Biochemist: Which surface of the target does this antibody cover?

Structural biologist: Mostly loops, along with part of a helix and a little of a strand, on a putative methyltransferase from Yellowstone lake phycodnavirus 2. Every structure and binding outcome here is a computer prediction, not a measurement.

Biochemist: The target sequence is: MAGYMPKSKTDKWQTPPELYNKLNSEFNFNFDPCPIEWEQGDPDGLAIDWGSSTFVNPPYSKVALWIKKSHEEWKKGKTVVMLINAITDTKAFHEYIYGQAEIRFLKGRVSFINPEEPDKKQPSPKPSMLVIFRV

The starting Fv is: VH: EVQLVESGGGLVQPGRSLRLSCAASGFDLVIYSMHWVRQVPGKGLEWVSGIKSYSSDTGYVKSVKGRFTISRDNAKNSLYLQMNSLRAEDTALYYCVKYNPGRRSGAGIDSWGQGTLVTVSS VL: DIQMTQSPSTLSASVGDRVTITCRASQSIEDRLAWYQQKPGKAPKFLIYKATNLARGTPSRFSGSGDGTEFSLTISSLQPDDFATYYCLETYKLPFTFGQGTKVEIK

The predicted pose of the binder on its target:
């Protein structure tokens, strides 16, 4: 059913440690603009400048805004790696990603982490891709 | 299960440096923000420094900013505190701690190491 | 930085007493307050999170209340195991801040 995507019950989950650690060994991330909230004073990642090597695991319901912001930060000279659903038919994908970013499609479903129950697997309902804006 | 084991404490002169280590087991350290908390013997608890989950964002109590550096090695599942320009007031038992963000339960420091004693003798 | 003021510093009580410890924040921290119990020679024990919720294993005689800037920990009927030092911790933003502690002693 092209163009249809049901909403998820939760927008934010943590990246699997093994996946994050592999990416971090390659990119040496120094910034996370959309962390899981654990303190209320965190700034809005969409409204601030990012670090030079940024990993983005954005909330599902706002992914288009995060794609646009990632592209903007890349144009400022930042390396940005996004972990998002492999949805390739959106306006944001064609405007900011296609033909401009490196794409790595992930095999299988990413098992995101709930820090309260880290041993329980919670596979993504959708396939995932990495979107790499490299300087 | 979950264990946090600190090491690297000892007796040092003012102005010298020490590096504290914390080996974590039973969980992946990257999942949680990790912190150092210190306690002067017979006195209260003081948060010293923290590093957020999945990032290099760090924070420091004002008295140690510029002198202490927290870091994390996810491959070794270890947390570190580099303590430079040590002062007598830095003398304390230093705890490595795990912070759980707790969306449904347990927002707080839910695991503590045994502590490693740092004595800065003047 | 947020200042946490905990009172009293010391509290003398008997087994069976109802005791209340208070903690005040210098600015609103919403419900982002935790309580810890510490006995000599041991690491602190997690009692209460988000101001009012019992951590796993915390006896039901403990309760927390408050939001914003004023918080309290109540022990409804003090037991011998409850003589300890209690700390509040704000978990609103870094740098986190502990209260200075309240020692609960035998009268």
């Amino acid at each position: 059913m092209a163009g249809y995507m049901p909403k998820s019950k939760t927008d934010k989950w943590q990246t699997p440690p093994e996946l994050y650690n592999k990416l971090n060994s390659e990119f040496n991330f120094n910034f996370d603009p959309c962390p899981i909230e654990w303190e209320q004073g965190d700034p809005d990642g969409l409204a601030i400048d990012w670090g030079s090597s940024t990993f983005v695991n954005p909330p599902y319901s706002k992914v288009a805004l995060w794609i646009k912001k990632s592209h903007e930060e890349w144009k400022k000279g930042k390396t940005v790696v996004m972990l998002i659903n492999a949805i390739t038919d959106t306006k944001a994908f064609h405007e900011y990603i296609y033909g401009q970013a490196e794409i790595r499609f992930l095999k299988g479903r990413v098992s995101f982490i709930n820090p309260e129950e880290p041993d329980k697997k919670q596979p993504s309902p959708k396939p995932s891709m990495l979107v790499i804006f490299r300087v | 299960e979950v264990q946090l084991v600190e090491s690297g404490g000892g007796l040092v002169q003012p102005g010298r440096s020490l590096r504290l280590s914390c080996a974590a087991s039973g969980f992946d350290l990257v999942i949680y923000s990790m912190h150092w908390v210190r306690q002067v013997p017979g006195k209260g608890l003081e948060w010293v420094s923290g590093i957020k989950s999945y990032s290099s964002d760090t924070g420091y109590v004002k008295s140690v900013k510029g002198r202490f550096t927290i870091s994390r090695d996810n491959a070794k599942n270890s947390l570190y505190l580099q303590m430079n320009s040590l002062r007598a007031e830095d003398t304390a038992l230093y705890y490595c701690v795990k912070y759980n963000p707790g969306r449904r339960s347990g927002a707080g420091i839910d695991s503590w190491g045994q502590g490693t004693l740092v004595t800065v003798s003047s | 930085d947020i200042q946490m003021t905990q009172s009293p510093s010391t509290l003398s009580a008997s087994v069976g007493d109802r005791v209340t410890i208070t903690c005040r924040a210098s600015q609103s921290i919403e419900d982002r307050l935790a309580w810890y119990q510490q006995k000599p020679g041991k690491a602190p024990k997690f009692l209460i999170y988000k101001a009012t919720n019992l951590a796993r294993g915390t006896p039901s005689r403990f309760s927390g209340s408050g939001d914003g800037t004023e918080f309290s920990l109540t022990i409804s009927s003090l037991q011998p195991d409850d003589f300890a030092t209690y700390y509040c911790l704000e978990t609103y933003k870094l740098p986190f801040t502990f209260g200075q502690g309240t020692k609960v002693e035998i009268k």

Numbering runs sequentially along each chain, with HC for the antibody's heavy chain and LC for its light chain. Each step is compared with the current lead, initially this Fv. What does HC I31M do?

Structural biologist: It is predicted to impair binding. In CDR-H1, Ile31 rests against target Pro17, Ile113 and Pro115. Methionine adds packing on target Gln14 but gives up Pro115. HC Tyr32 also loses its hold on that proline, and HC Arg103 loses its backbone hydrogen bond to target Glu116, so the longer side chain may unsettle neighbouring contacts.

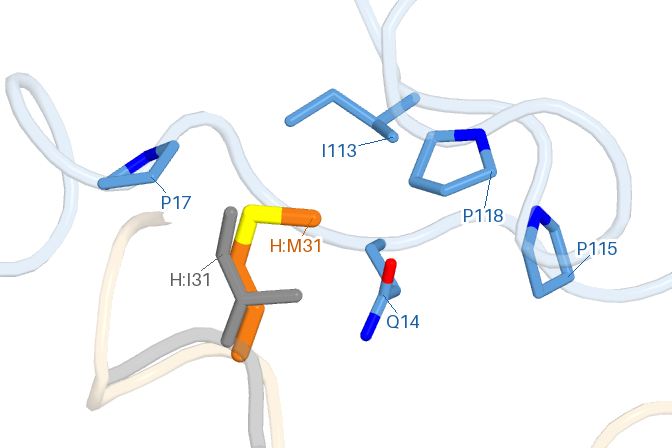
HC I31M, with the old side chain gray, the new one orange, and target residues including Gln14, Pro17, Ile113 and Pro115 blue. Only one of the repeated predictions is pictured each time, with dashes for its possible hydrogen bonds; the discussion ignores those that don't recur across predictions.

Biochemist: What about HC K52L, in CDR-H2?

Structural biologist: A severe impairment of binding is predicted. Lys52 lies against target Trp38 and forms a salt bridge with target Asp42. Leucine offers hydrocarbon but no charge, which may be the problem, though the variant cannot be placed reliably on the target.

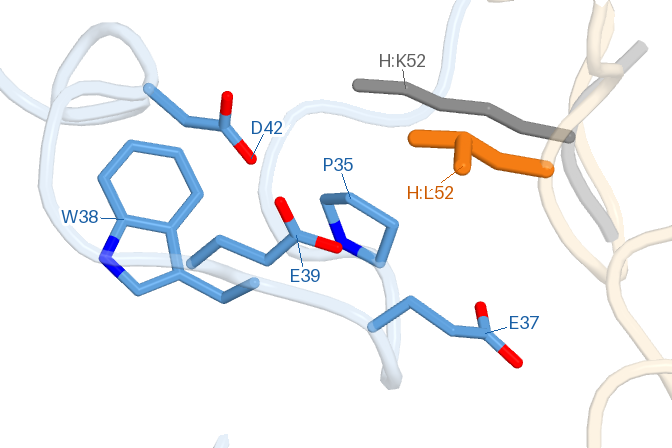
HC K52L beside target Trp38, Glu39 and Asp42.

Biochemist: And HC Y32Q + S56F?

Structural biologist: The pair is predicted to impair binding. HC Tyr32 packs against target Pro115 and hydrogen-bonds to its backbone, whereas glutamine makes no lasting contact. HC Ile31 also slips off target Ile113 and Pro115. In CDR-H2, Phe56 trades serine's hydrogen bond to the target Asn30 backbone for packing on Phe29 and Asn30. The CDR-H1 losses are a plausible cause, but neither substitution is tested alone.

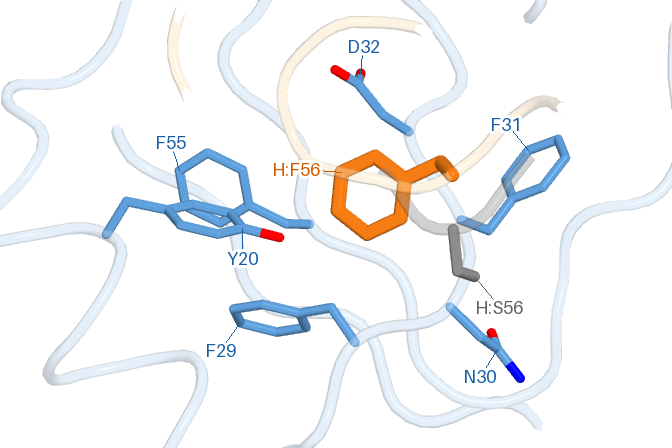
HC S56F near target Phe29, Asn30 and Phe31.

Biochemist: How does HC K52H fare?

Structural biologist: It is predicted to impair binding greatly, and no trustworthy bound arrangement emerges. Histidine is shorter than lysine and mostly neutral, so it probably cannot replace the salt bridge to target Asp42.

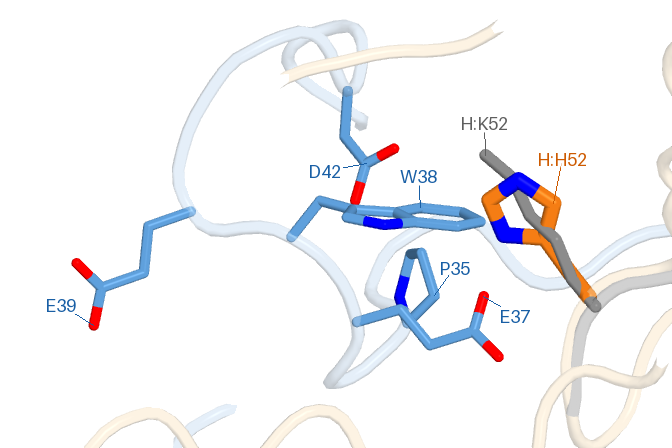
HC K52H with target Glu37, Trp38 and Asp42.

Biochemist: What happens with HC K52W + Y54V?

Structural biologist: Predicted binding is sharply impaired. Tyr54, also in CDR-H2, nestles against target Gln14, Thr15 and Tyr20. It hydrogen-bonds to the Thr15 backbone, while its own backbone bonds to Tyr20. Valine lacks the ring and hydroxyl, and tryptophan lacks lysine's charge. Either could matter, and the new contacts are too uncertain to describe.

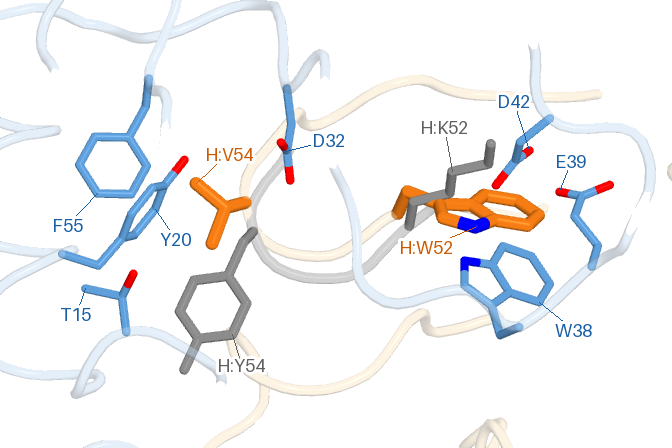
HC K52W + Y54V laid onto the earlier design's pose, with target Thr15, Tyr20, Trp38 and Asp42.

Biochemist: And HC S105W, in CDR-H3?

Structural biologist: Binding is predicted to stay about the same. Serine only grazes target Glu116, and so does tryptophan. The extra bulk apparently finds nothing to grip, and the current lead keeps serine.

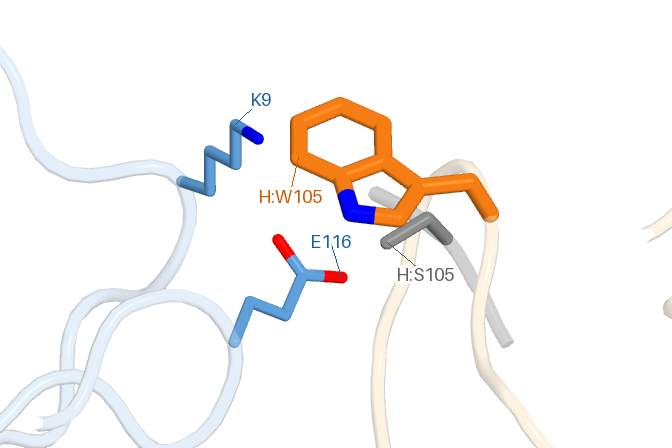
HC S105W near target Lys9 and Glu116.

Biochemist: What does HC Y54K do?

Structural biologist: This substitution is predicted to impair binding severely, leaving no dependable model of the complex. Here position 54 is tested alone. A flexible, charged lysine presumably cannot reproduce the flat ring's fit against target Gln14, Thr15 and Tyr20, or its precisely placed hydroxyl.

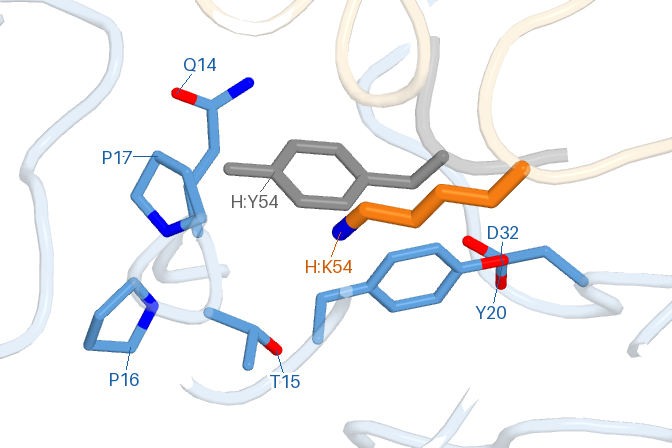
HC Y54K among target Gln14, Thr15 and Tyr20.

Biochemist: How about HC Y54W + LC L94K?

Structural biologist: Together they are predicted to impair binding greatly, and the antibody's placement becomes uncertain. In CDR-L3, Leu94 packs against target Trp38, with a backbone hydrogen bond to target Glu39. Lysine would bring charge to that nonpolar packing, while tryptophan at HC 54 is bulkier than tyrosine and has no hydroxyl. Their effects cannot be separated.

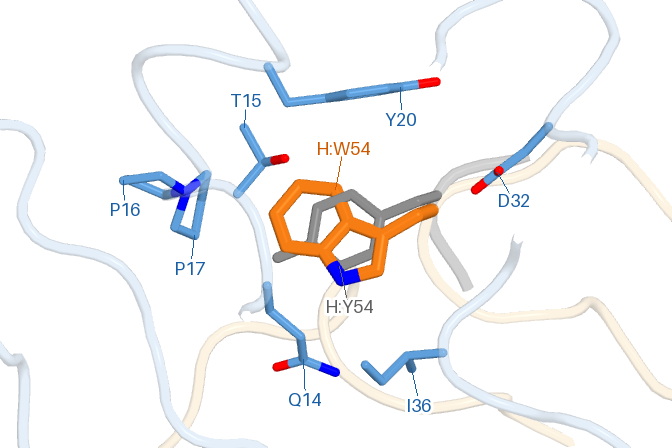
HC Y54W with target Gln14, Thr15, Tyr20 and Ile36.

Biochemist: What comes of HC S56P + T58S?

Structural biologist: This CDR-H2 pair is predicted to improve binding, and the variant becomes the current lead. Pro56 rests against target Asn30 in place of serine's hydrogen bond, while neither threonine nor serine at HC 58 makes steady contact. LC Leu94 also gains packing on target Glu39. Proline may stiffen the loop in a useful shape, but the credit belongs to the pair.

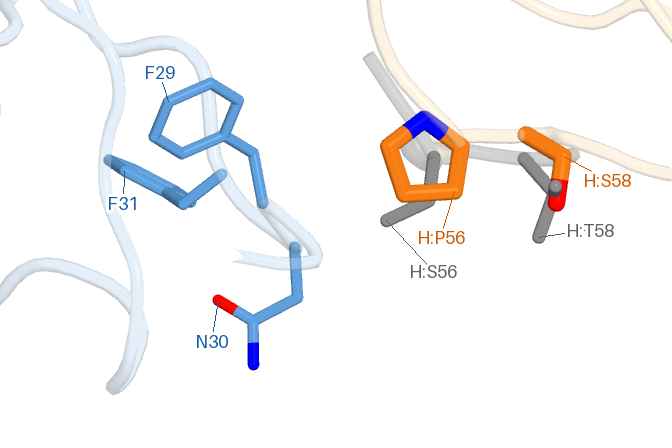
HC S56P + T58S with target Phe29, Asn30 and Phe31.

Biochemist: On that background, what about HC Y54W + LC L94D?

Structural biologist: The prediction is heavily impaired binding, without a reliable bound structure. Aspartate would put a negative charge where LC Leu94 meets target Trp38 and the acidic Glu39. Both charges at LC 94 have now fared badly, but always alongside HC Y54W, which alone could account for both results.

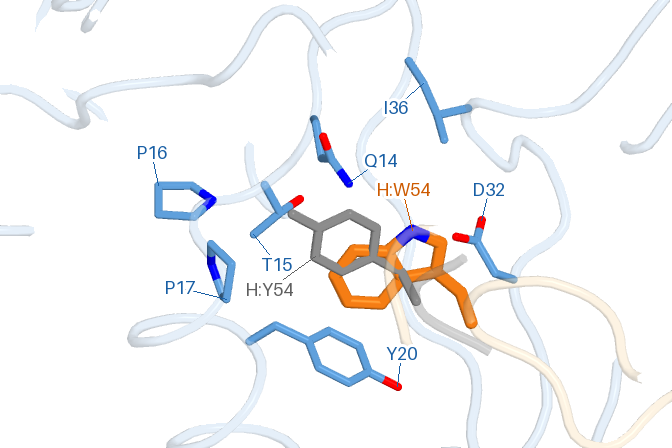
HC Y54W near target Thr15, Pro17, Tyr20 and Asp32.

Biochemist: And HC I31L + R103K?

Structural biologist: Predicted binding is essentially unchanged, so neither substitution is kept from this step. HC Leu31 still touches target Pro17 and Ile113, though not Pro115. In CDR-H3, Lys103 preserves the hydrogen bond to target Glu116, which comes from the antibody's backbone. This suggests that methionine's earlier cost at HC 31 involves more than its own lost contact with Pro115.

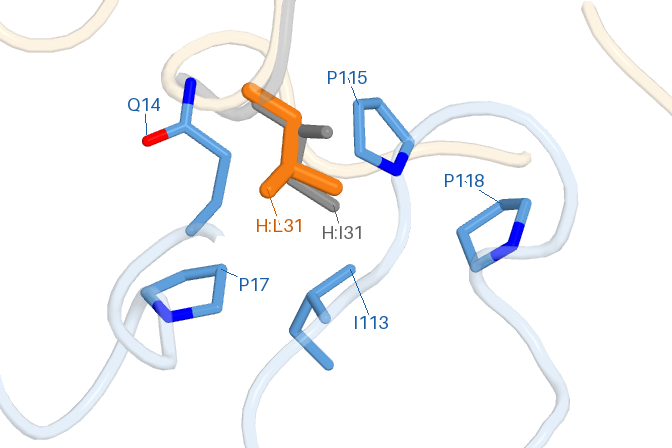
HC I31L beside target Pro17, Ile113 and Pro115.

Biochemist: What is the result of HC Y54L + LC E30H?

Structural biologist: They are predicted to impair binding drastically, with no clear picture of how the variant would sit. In CDR-L1, Glu30 merely brushes target Gln40, whereas leucine at HC 54 removes a well-engaged ring and hydroxyl. Losing the tyrosine is the likelier cause, given HC Y54K, although this step does not isolate it.

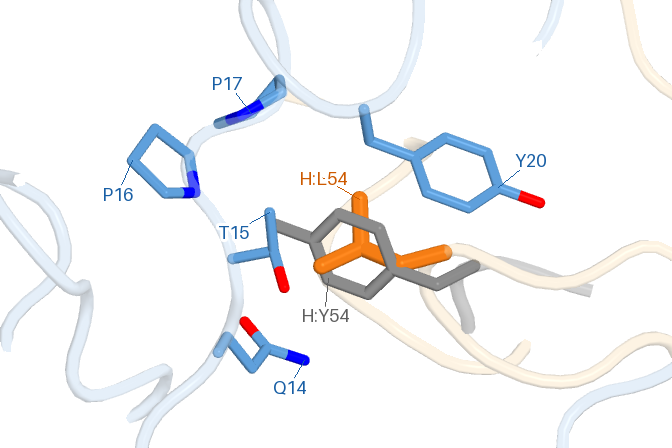
HC Y54L among target Gln14, Thr15 and Tyr20.

Biochemist: What does HC A107P do?

Structural biologist: It is predicted to improve binding, and it joins the current lead. Neither alanine nor proline at this CDR-H3 position consistently touches the target, so direct contact does not explain the gain. Nearby HC Ser105, however, acquires a backbone hydrogen bond to target Glu116. Proline restricts backbone rotation and may favor a loop shape that presents that bond.

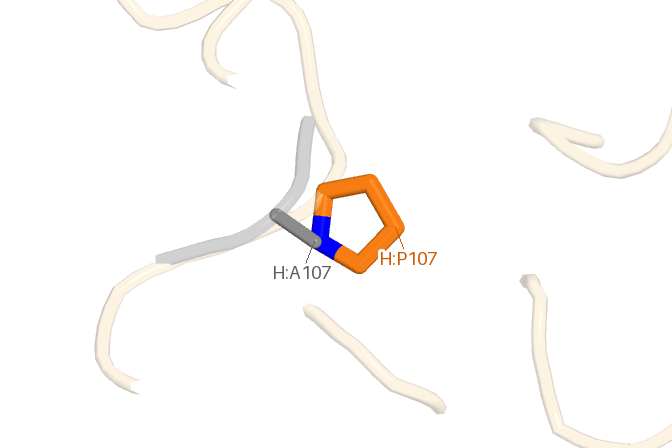
HC A107P, with no target residue close enough to be drawn.

Biochemist: And HC R103K + LC R32Y?

Structural biologist: Improved binding is predicted, and both are carried forward. In CDR-L1, Arg32 hydrogen-bonds to the target Trp38 backbone; tyrosine instead lies against target Gln40 and hydrogen-bonds to it. HC Tyr99 gains its own bond to the Trp38 backbone. Meanwhile, HC 103 loses its backbone bond to target Glu116, with lysine only skimming that residue and Asp11. The contacts point toward the new tyrosine, whose ring and hydroxyl suit a glutamine's flat, polar amide, but it is never tested alone.

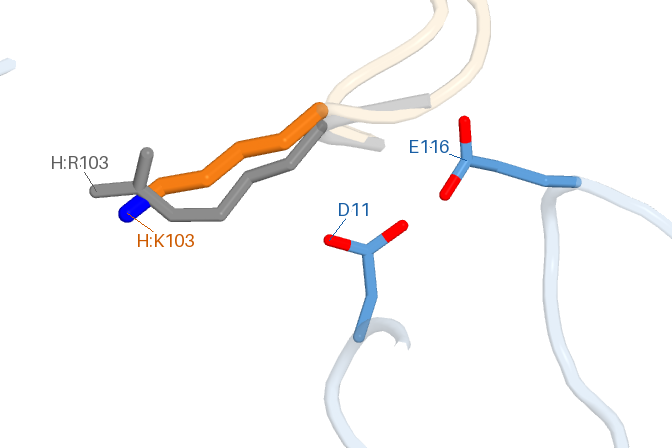
HC R103K near target Asp11 and Glu116.

Biochemist: Which design is best overall?

Structural biologist: The one carrying HC S56P + T58S + R103K + A107P and LC R32Y. Its predicted binding is greatly improved over the start, and its interface is modelled with confidence.

Its sequence is: VH: EVQLVESGGGLVQPGRSLRLSCAASGFDLVIYSMHWVRQVPGKGLEWVSGIKSYSPDSGYVKSVKGRFTISRDNAKNSLYLQMNSLRAEDTALYYCVKYNPGKRSGPGIDSWGQGTLVTVSS VL: DIQMTQSPSTLSASVGDRVTITCRASQSIEDYLAWYQQKPGKAPKFLIYKATNLARGTPSRFSGSGDGTEFSLTISSLQPDDFATYYCLETYKLPFTFGQGTKVEIK

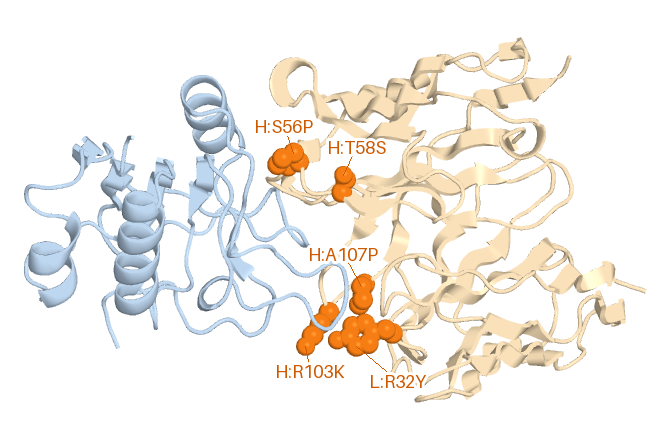
The whole final complex, with the target pale blue, the binder pale orange and side chains that differ from the start as orange spheres.

Biochemist: So what does this target want from a binder?

Structural biologist: The predictions favor keeping two CDR-H2 residues: HC Lys52, long and positive, across target Trp38 to Asp42, and HC Tyr54, with its ring and hydroxyl at target Gln14, Thr15 and Tyr20. HC Ser33, His35 and Tyr99 and LC Leu94 complete the packing around target Trp38. Target Pro17, Ile113 and Pro115 suit a branched, nonpolar residue at HC 31, with HC Tyr32 alongside. In the best model, LC Tyr32 and Tyr92 hold target Gln40, and HC Arg104 forms salt bridges with target Glu116 and Glu117, though that arginine is never varied.

The predictions also favor proline at HC 107, and at HC 56 together with Ser58, possibly for loop shape. They argue against replacing HC Lys52 or Tyr54, even with other aromatics, and against methionine at HC 31. Removing HC Tyr32 or putting a charge at LC 94 is suspect, on evidence from paired substitutions only, and tryptophan at HC 105 brings no predicted gain.